Researcher: The target is an HTH hxlR-type domain-containing protein from Alphaproteobacteria.

Target sequence: MEVSPALTDPTNPMHADCPGRDVFKLITGRWTLLILWSLKSGTLRFFQIRDQVEGVSERVLSSALKDLCRHGLISRHVEPSVPPKVSYSLTPCGAGLLDVMGQITGWIASELDTIEAAKRRYDES

Starting nanobody, numbered sequentially: QVQLVESGGGLVQAGGSLRLSCAASGFSIEFHISAWYRQAPGKEREWVAAIDGDNGDTKYADSVKGRFTISRDNAKNTVYLQMNSLKPEDTAVYYCYVDADGEYWGQGTQVTVSA

Predicted complex (target, then binder):
Amino acid sequence: MEVSPALTDPTNPMHADCPGRDVFKLITGRWTLLILWSLKSGTLRFFQIRDQVEGVSERVLSSALKDLCRHGLISRHVEPSVPPKVSYSLTPCGAGLLDVMGQITGWIASELDTIEAAKRRYDES
Amino acid sequence: QVQLVESGGGLVQAGGSLRLSCAASGFSIEFHISAWYRQAPGKEREWVAAIDGDNGDTKYADSVKGRFTISRDNAKNTVYLQMNSLKPEDTAVYYCYVDADGEYWGQGTQVTVSA
């Protein structure tokens, strides 16, 4: 018999003070999935991420990478070259999130015809 | 539009000090590596100092260690180079550099150290 912690449930987003709401806000952001997917194959420089995530501005990408680093989903590496160079990679936590997001995209792929049909029916009524 | 604008160069006597500034616009320096380079007449451009805008970590070329200090002010989006105990050998055009979504360079500012 496991006794659950009484203080907060980080998995219940229906509560306004749920700590998980910040994570939920981050992972539902427009750029988060795309940034994580760009890093699936390995470590990338800022410009390489920017090139793969079409449409993102430098300012938006910088802010998003900072947030992802702050949440421990990616790591920022500074290599000791001259000049020093910065690169990014997924953490194990970030890779786990990418796997979960992959399940979401899989669901979308399996239901797309059904969803499109429902939309057509709605628009024709 | 990205722009790096250096200022603070000039003529100074040996043993003197100067403070260079590099104001960035069009991007934030906070998450990027900023650096200073210099090029003396007839020589190749050489690295002087670097600062990680995220955590403030610094690195210096041996020739300036202990005399120069790189710093930044994220709120003003500006990188600084405090140059103390200047020598005639420090005479050069000093360039600001930022490694962001591209490699960005300023136009340079002249520092001349007279004997």

Modeller: All structures and changes in binding here are computed predictions, not measurements.

Researcher: Does D101S, in CDR3, push the nanobody's affinity up or down?

Modeller: Neither, by the prediction. D101 lies against target F46, R50 and E58, forming a salt bridge with R50. Serine keeps those neighbours and hydrogen-bonds to R50 and E58, which may offset the lost bridge. The starting design remains the reference.

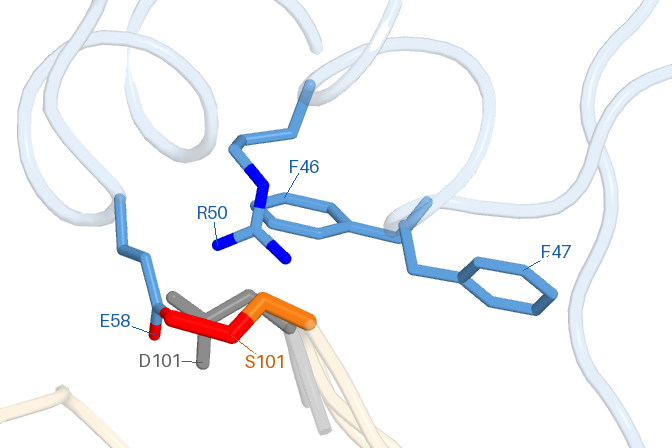
D101S near target F46, R50 and E58, with the old side chain gray, the new one orange and target residues blue. The close-ups each come from a single predicted structure, whose polar contacts are dashed; only those that persist from model to model count as bonds in the text.

Researcher: Would F27M/A50P bind better or worse than the reference?

Modeller: Worse, in the model, with no reliable pose. F27 in CDR1 rests against target E58, and A50 in CDR2 against target P84. Proline could distort the strand, but either replacement may be responsible.

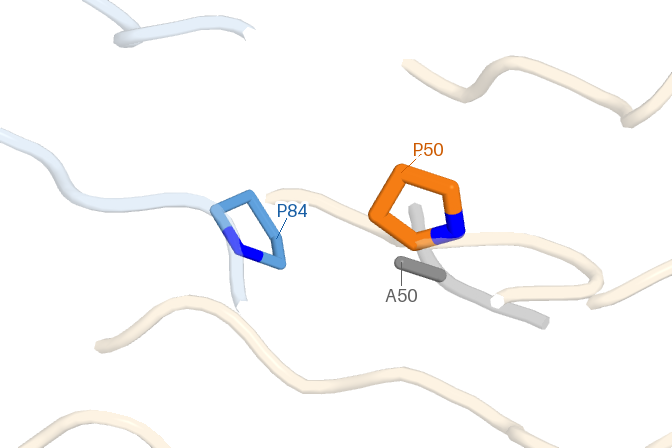
A50P beside target P84.

Researcher: Does D54G/D99T compromise recognition of the target?

Modeller: Yes, predicted recognition suffers badly, and the pose becomes uncertain. D54 in CDR2 only grazes target R76, while D99 in CDR3 forms a salt bridge with target R45. Losing that charge pair is a plausible cause, though untested alone.

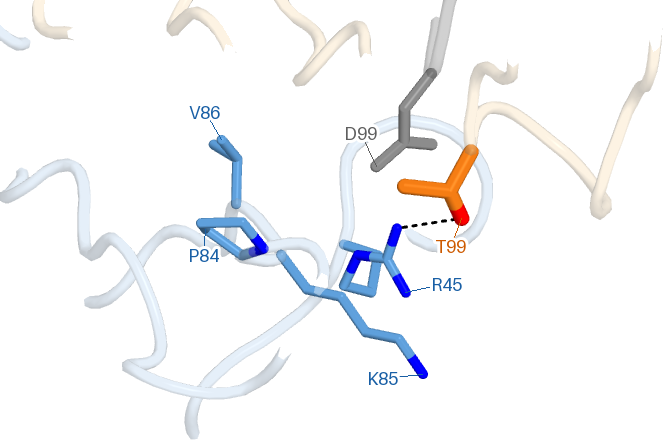
D99T near target R45, P84, K85 and V86.

Researcher: Which way does D101G move affinity?

Modeller: Up, as predicted. Glycine gives up the salt bridge to target R50 and merely brushes target F46 and F47, while binder H32 loses its hydrogen bond to target E58. Lost contacts don't explain a gain; perhaps the loop benefits from glycine's flexibility. This becomes the reference.

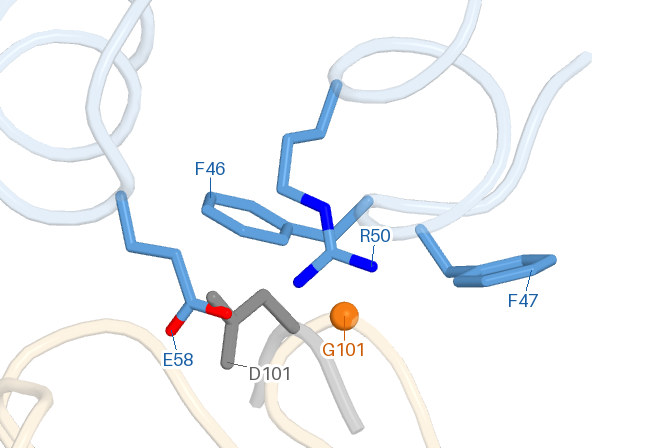
D101G near target F46, F47, R50 and E58.

Researcher: Is D52S/A100F a better or worse binder?

Modeller: Far worse, the model says, and it cannot place the mutant confidently. Serine removes CDR2's salt bridge to target R76, and phenylalanine adds bulk where CDR3's A100 just reaches target F46. Either could be costly.

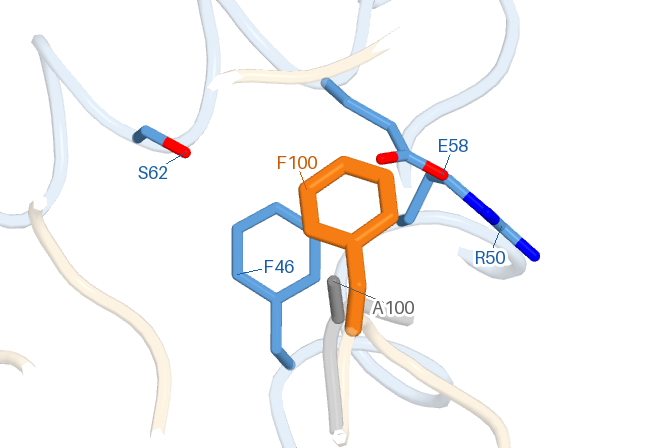
A100F laid onto the earlier pose, near target F46, R50, E58 and S62.

Researcher: Does I33L impair recognition?

Modeller: Yes, severely in the prediction, leaving no dependable pose. I33 in CDR1 sits against target P84 and V86. Leucine is just as hydrophobic but branches farther from the backbone, so shape probably matters here.

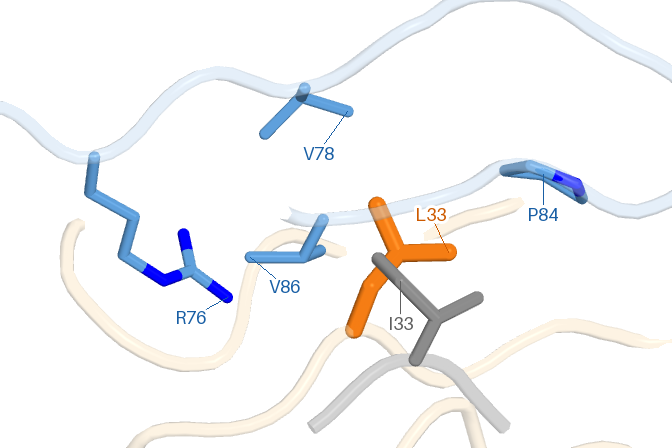
I33L near target R76, V78, P84 and V86.

Researcher: What's your view on H32F: affinity up or down?

Modeller: Down, as computed. H32 in CDR1 leans on target F46. Phenylalanine keeps that contact and adds target S62, but its ring cannot hydrogen-bond, which may suit this partly polar spot less well.

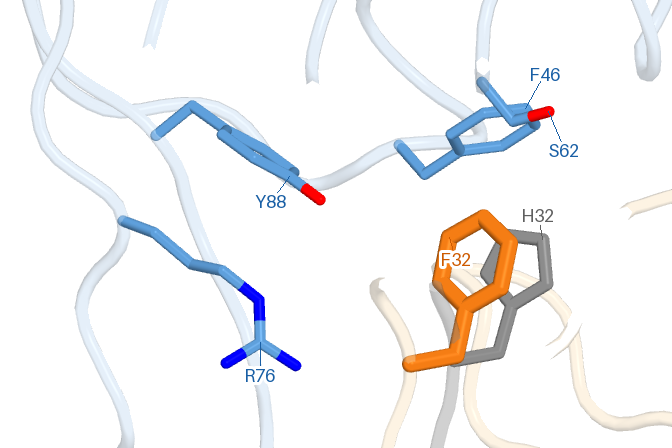
H32F near target F46, S62, R76 and Y88.

Researcher: Would D52S/G101P do better or worse than the reference?

Modeller: Far worse by prediction, without a credible pose. The bridge to target R76 goes again, and proline stiffens CDR3 beside target F46 and F47. Both mutants containing D52S fare badly, which casts suspicion on it without isolating it.

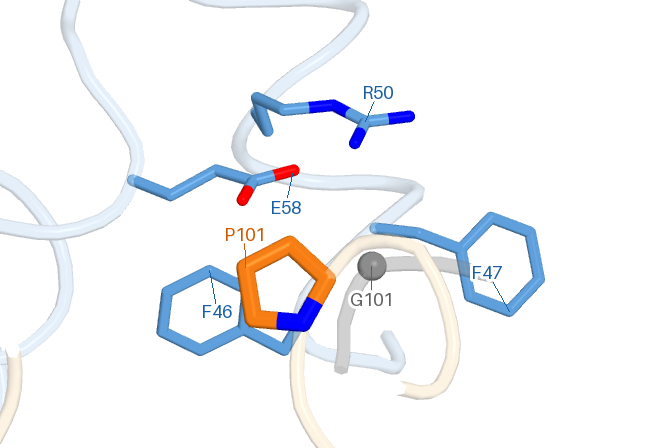
G101P near target F46, F47, R50 and E58.

Researcher: Does Y97F/G101D compromise recognition?

Modeller: Yes, the model shows a large loss and no settled pose. Y97, at the base of CDR3, contacts target P83, and phenylalanine lacks its hydroxyl. G101D undoes the earlier gain, but the starting design docks with that aspartate, so the hydroxyl may matter too.

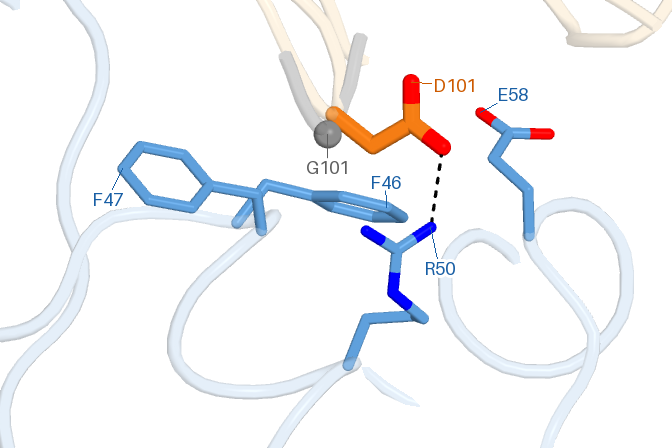
G101D near target F46, F47, R50 and E58.

Researcher: Does Y97W raise or lower affinity?

Modeller: It lowers predicted affinity. Tryptophan still meets target P83, and binder H32 gains a hydrogen bond to target S62, so the contacts leave the drop unexplained. Tyrosine may simply fit better.

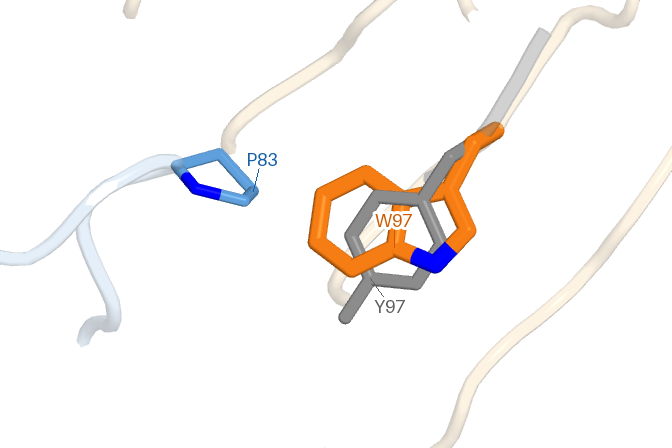
Y97W beside target P83.

Researcher: Would E30D/A100D bind better or worse?

Modeller: Better, in the model. The shorter acid at CDR1 position 30 keeps the salt bridge to target K66. D100 settles against target F46, which alanine hardly reached, and binder Y104 gains a hydrogen bond to target E58. A closer fit may explain it, though neither replacement can be credited alone. Both enter the reference.

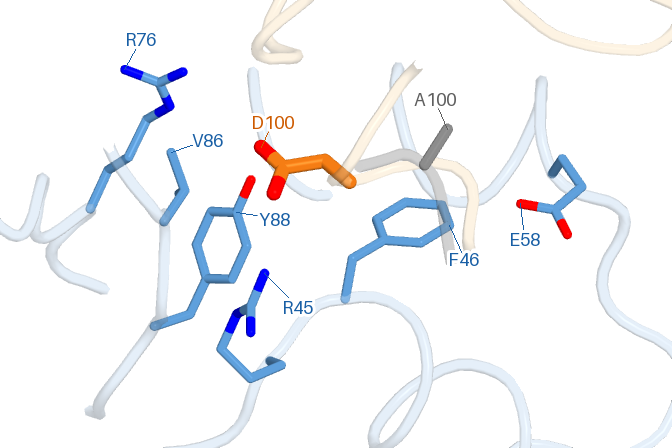
A100D near target R45, F46, E58 and R76.

Researcher: Does N55G hurt recognition?

Modeller: Yes, predicted recognition declines. Neither residue at this CDR2 position touches the target consistently, and binder D99 even gains a hydrogen bond to target V86's backbone. The contacts offer no explanation.

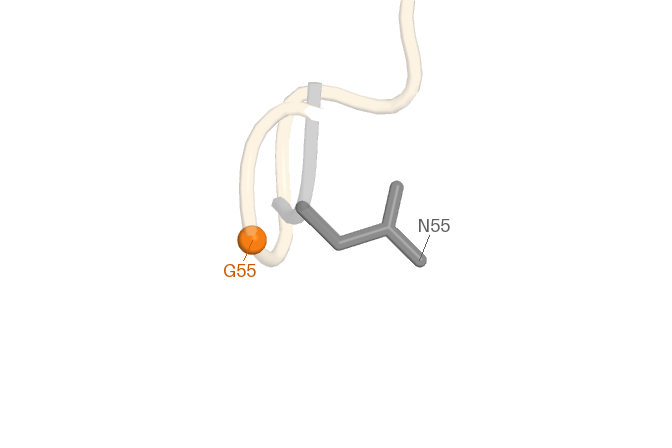
N55G, with no target residue close enough to draw.

Researcher: And G102R, does it send affinity up or down?

Modeller: Up, the model predicts. Glycine scarcely reaches target F47, whereas arginine lies against it, despite the nearby positive charge of target R50. Binder S28 and H32 also gain hydrogen bonds to target E58, while Y104 loses its own. The added packing and bonding plausibly outweigh the repulsion. R102 joins the reference.

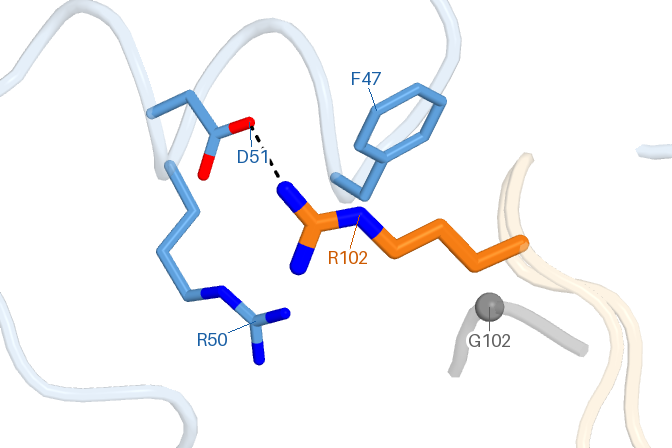
G102R near target F47, R50 and D51, with the old binder laid onto the new pose.

Researcher: How would S28P/D100Y compare with the reference?

Modeller: Far worse, as modelled. S28 in CDR1 bonds to target E58 through both backbone and side chain, whereas proline can donate neither bond and only skims target R59. D100 makes backbone hydrogen bonds with target F46 and F47, but tyrosine hardly meets F46. Two anchors go together, so either may drive the loss.

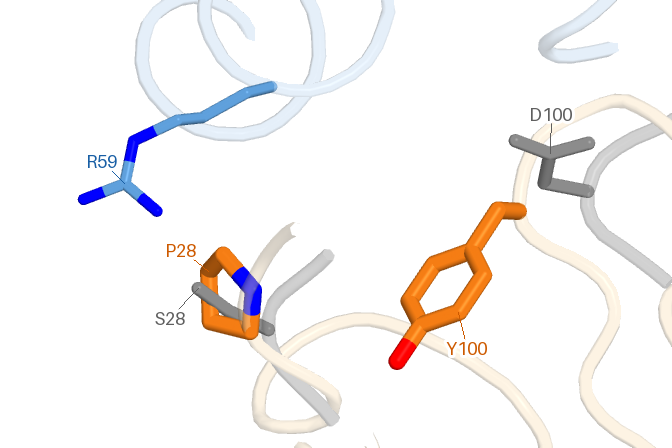
S28P/D100Y with target R59, the old binder laid onto the new pose.

Researcher: Is recognition compromised by D99W?

Modeller: Yes, heavily, and the prediction finds no trustworthy pose. D99 holds target R45 through a salt bridge and a backbone hydrogen bond. Tryptophan is bulky and neutral, so this result, like the mutant containing D99T, suggests the site needs an acid.

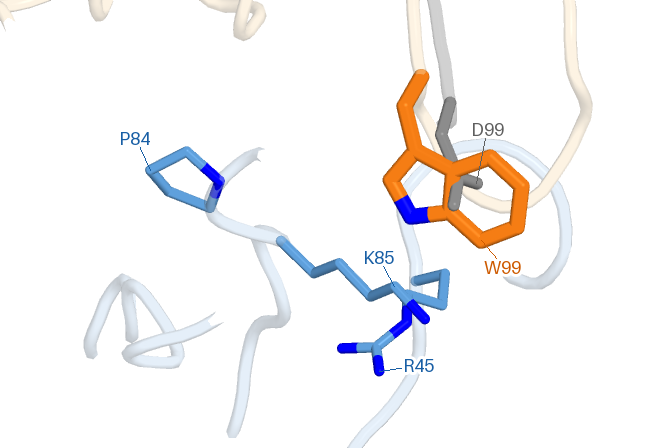
D99W near target R45, P84 and K85.

Researcher: Does G101D/R102G shift affinity up or down?

Modeller: Down, by the prediction. D101 regains the salt bridge to target R50 but sits near the like-charged target E58. G102 loses hold of target F47, and binder S28 and H32 lose their bonds to E58. One restored bridge apparently cannot repay all that.

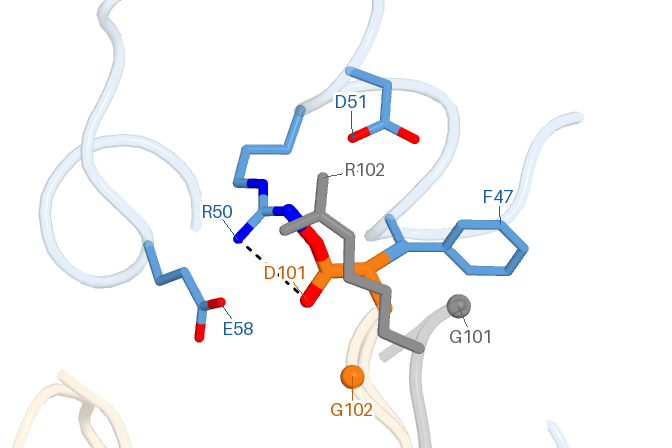
G101D/R102G near target F47, R50, D51 and E58, with the old binder laid onto the new pose.

Researcher: Would F31Q bind better or worse?

Modeller: Neither; it is predicted to be about the same. F31 in CDR1 nestles among target L65, K66, R76 and Y88. Glutamine keeps the backbone hydrogen bond to R76, contacts target S62 and K66, and hydrogen-bonds to Y88, seemingly making up for the ring. The reference keeps F31.

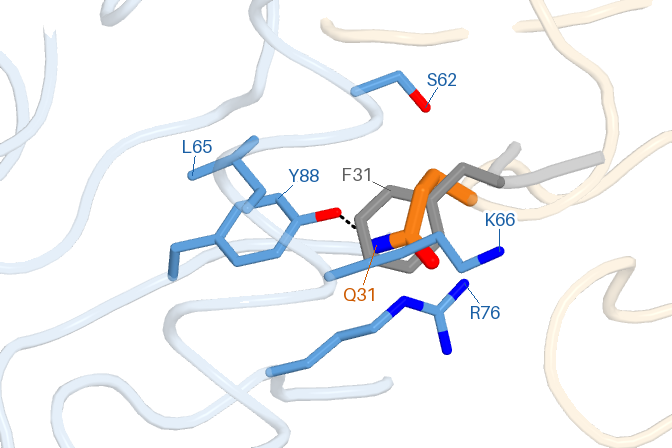
F31Q near target S62, L65, K66, R76 and Y88.

Researcher: Does D54I/D99E compromise recognition?

Modeller: No, predicted recognition improves. D54 by now forms a salt bridge with target R76; isoleucine instead lies against target K66 and R76, presumably along their hydrocarbon stems. E99 keeps the bridge to target R45 but loses the backbone bond, and binder S28 gains a hydrogen bond to target S62. The credit can't be divided, and both are carried forward.

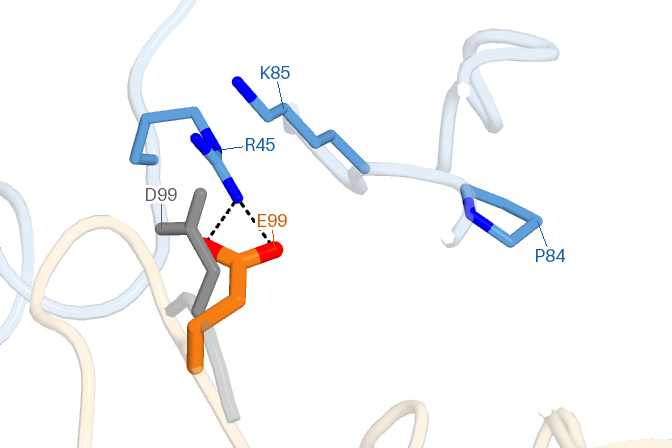
D99E near target R45, P84 and K85.

Researcher: Would you expect G26A to move affinity up or down?

Modeller: Neither direction, it seems from the model. Both residues at this CDR1 position only brush target E58, so a methyl probably changes little. G26 stays.

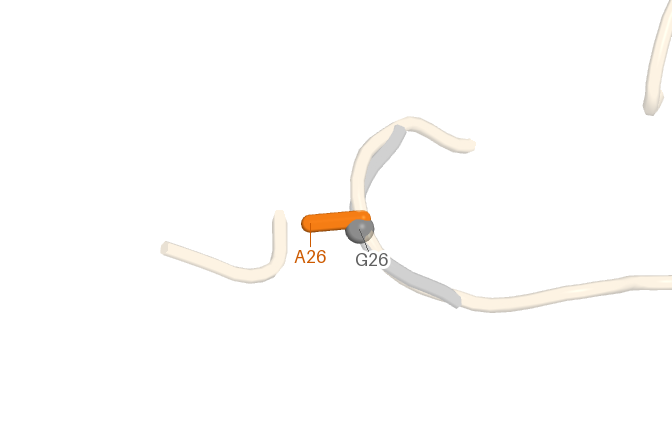
G26A, with no target residue close enough to draw.

Researcher: Which design is best overall?

Modeller: The one carrying E30D/D54I/D99E/A100D/D101G/G102R. It is predicted to bind far better than the start, with a confidently modelled interface.

Its sequence: QVQLVESGGGLVQAGGSLRLSCAASGFSIDFHISAWYRQAPGKEREWVAAIDGINGDTKYADSVKGRFTISRDNAKNTVYLQMNSLKPEDTAVYYCYVEDGREYWGQGTQVTVSA

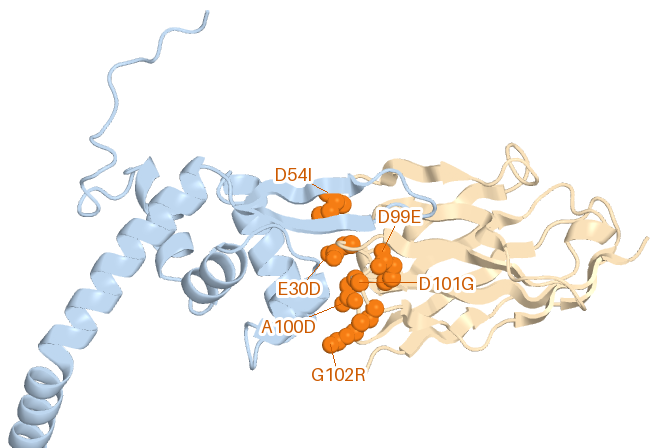
The final complex, with the target pale blue, the binder pale orange and changed side chains as orange spheres.

Researcher: What does this target want from a binder?

Modeller: The predictions favor acids facing its basic residues: binder D30 at target R59 and K66, D52 at R76, and aspartate or glutamate at 99 opposite R45. They favor hydrogen-bond donors at binder 28 and 32 for target E58, and phenylalanine or glutamine at 31.

The target's stretch from V82 to V86 takes close hydrophobic contact from binder I33, Y37, W47 and Y97, while I54 covers target K66 and R76. Around target F46 and F47, the preferred CDR3 has D100 making backbone bonds, glycine at 101, and R102 lying against F47 and pairing with target D51.

The predictions argue against removing the acid at binder 99, reshaping I33 or Y97, and making H32F or N55G. Prolines at 28, 50 or 101, aromatics at 100 and loss of D52 also look risky, though each appears only alongside another replacement.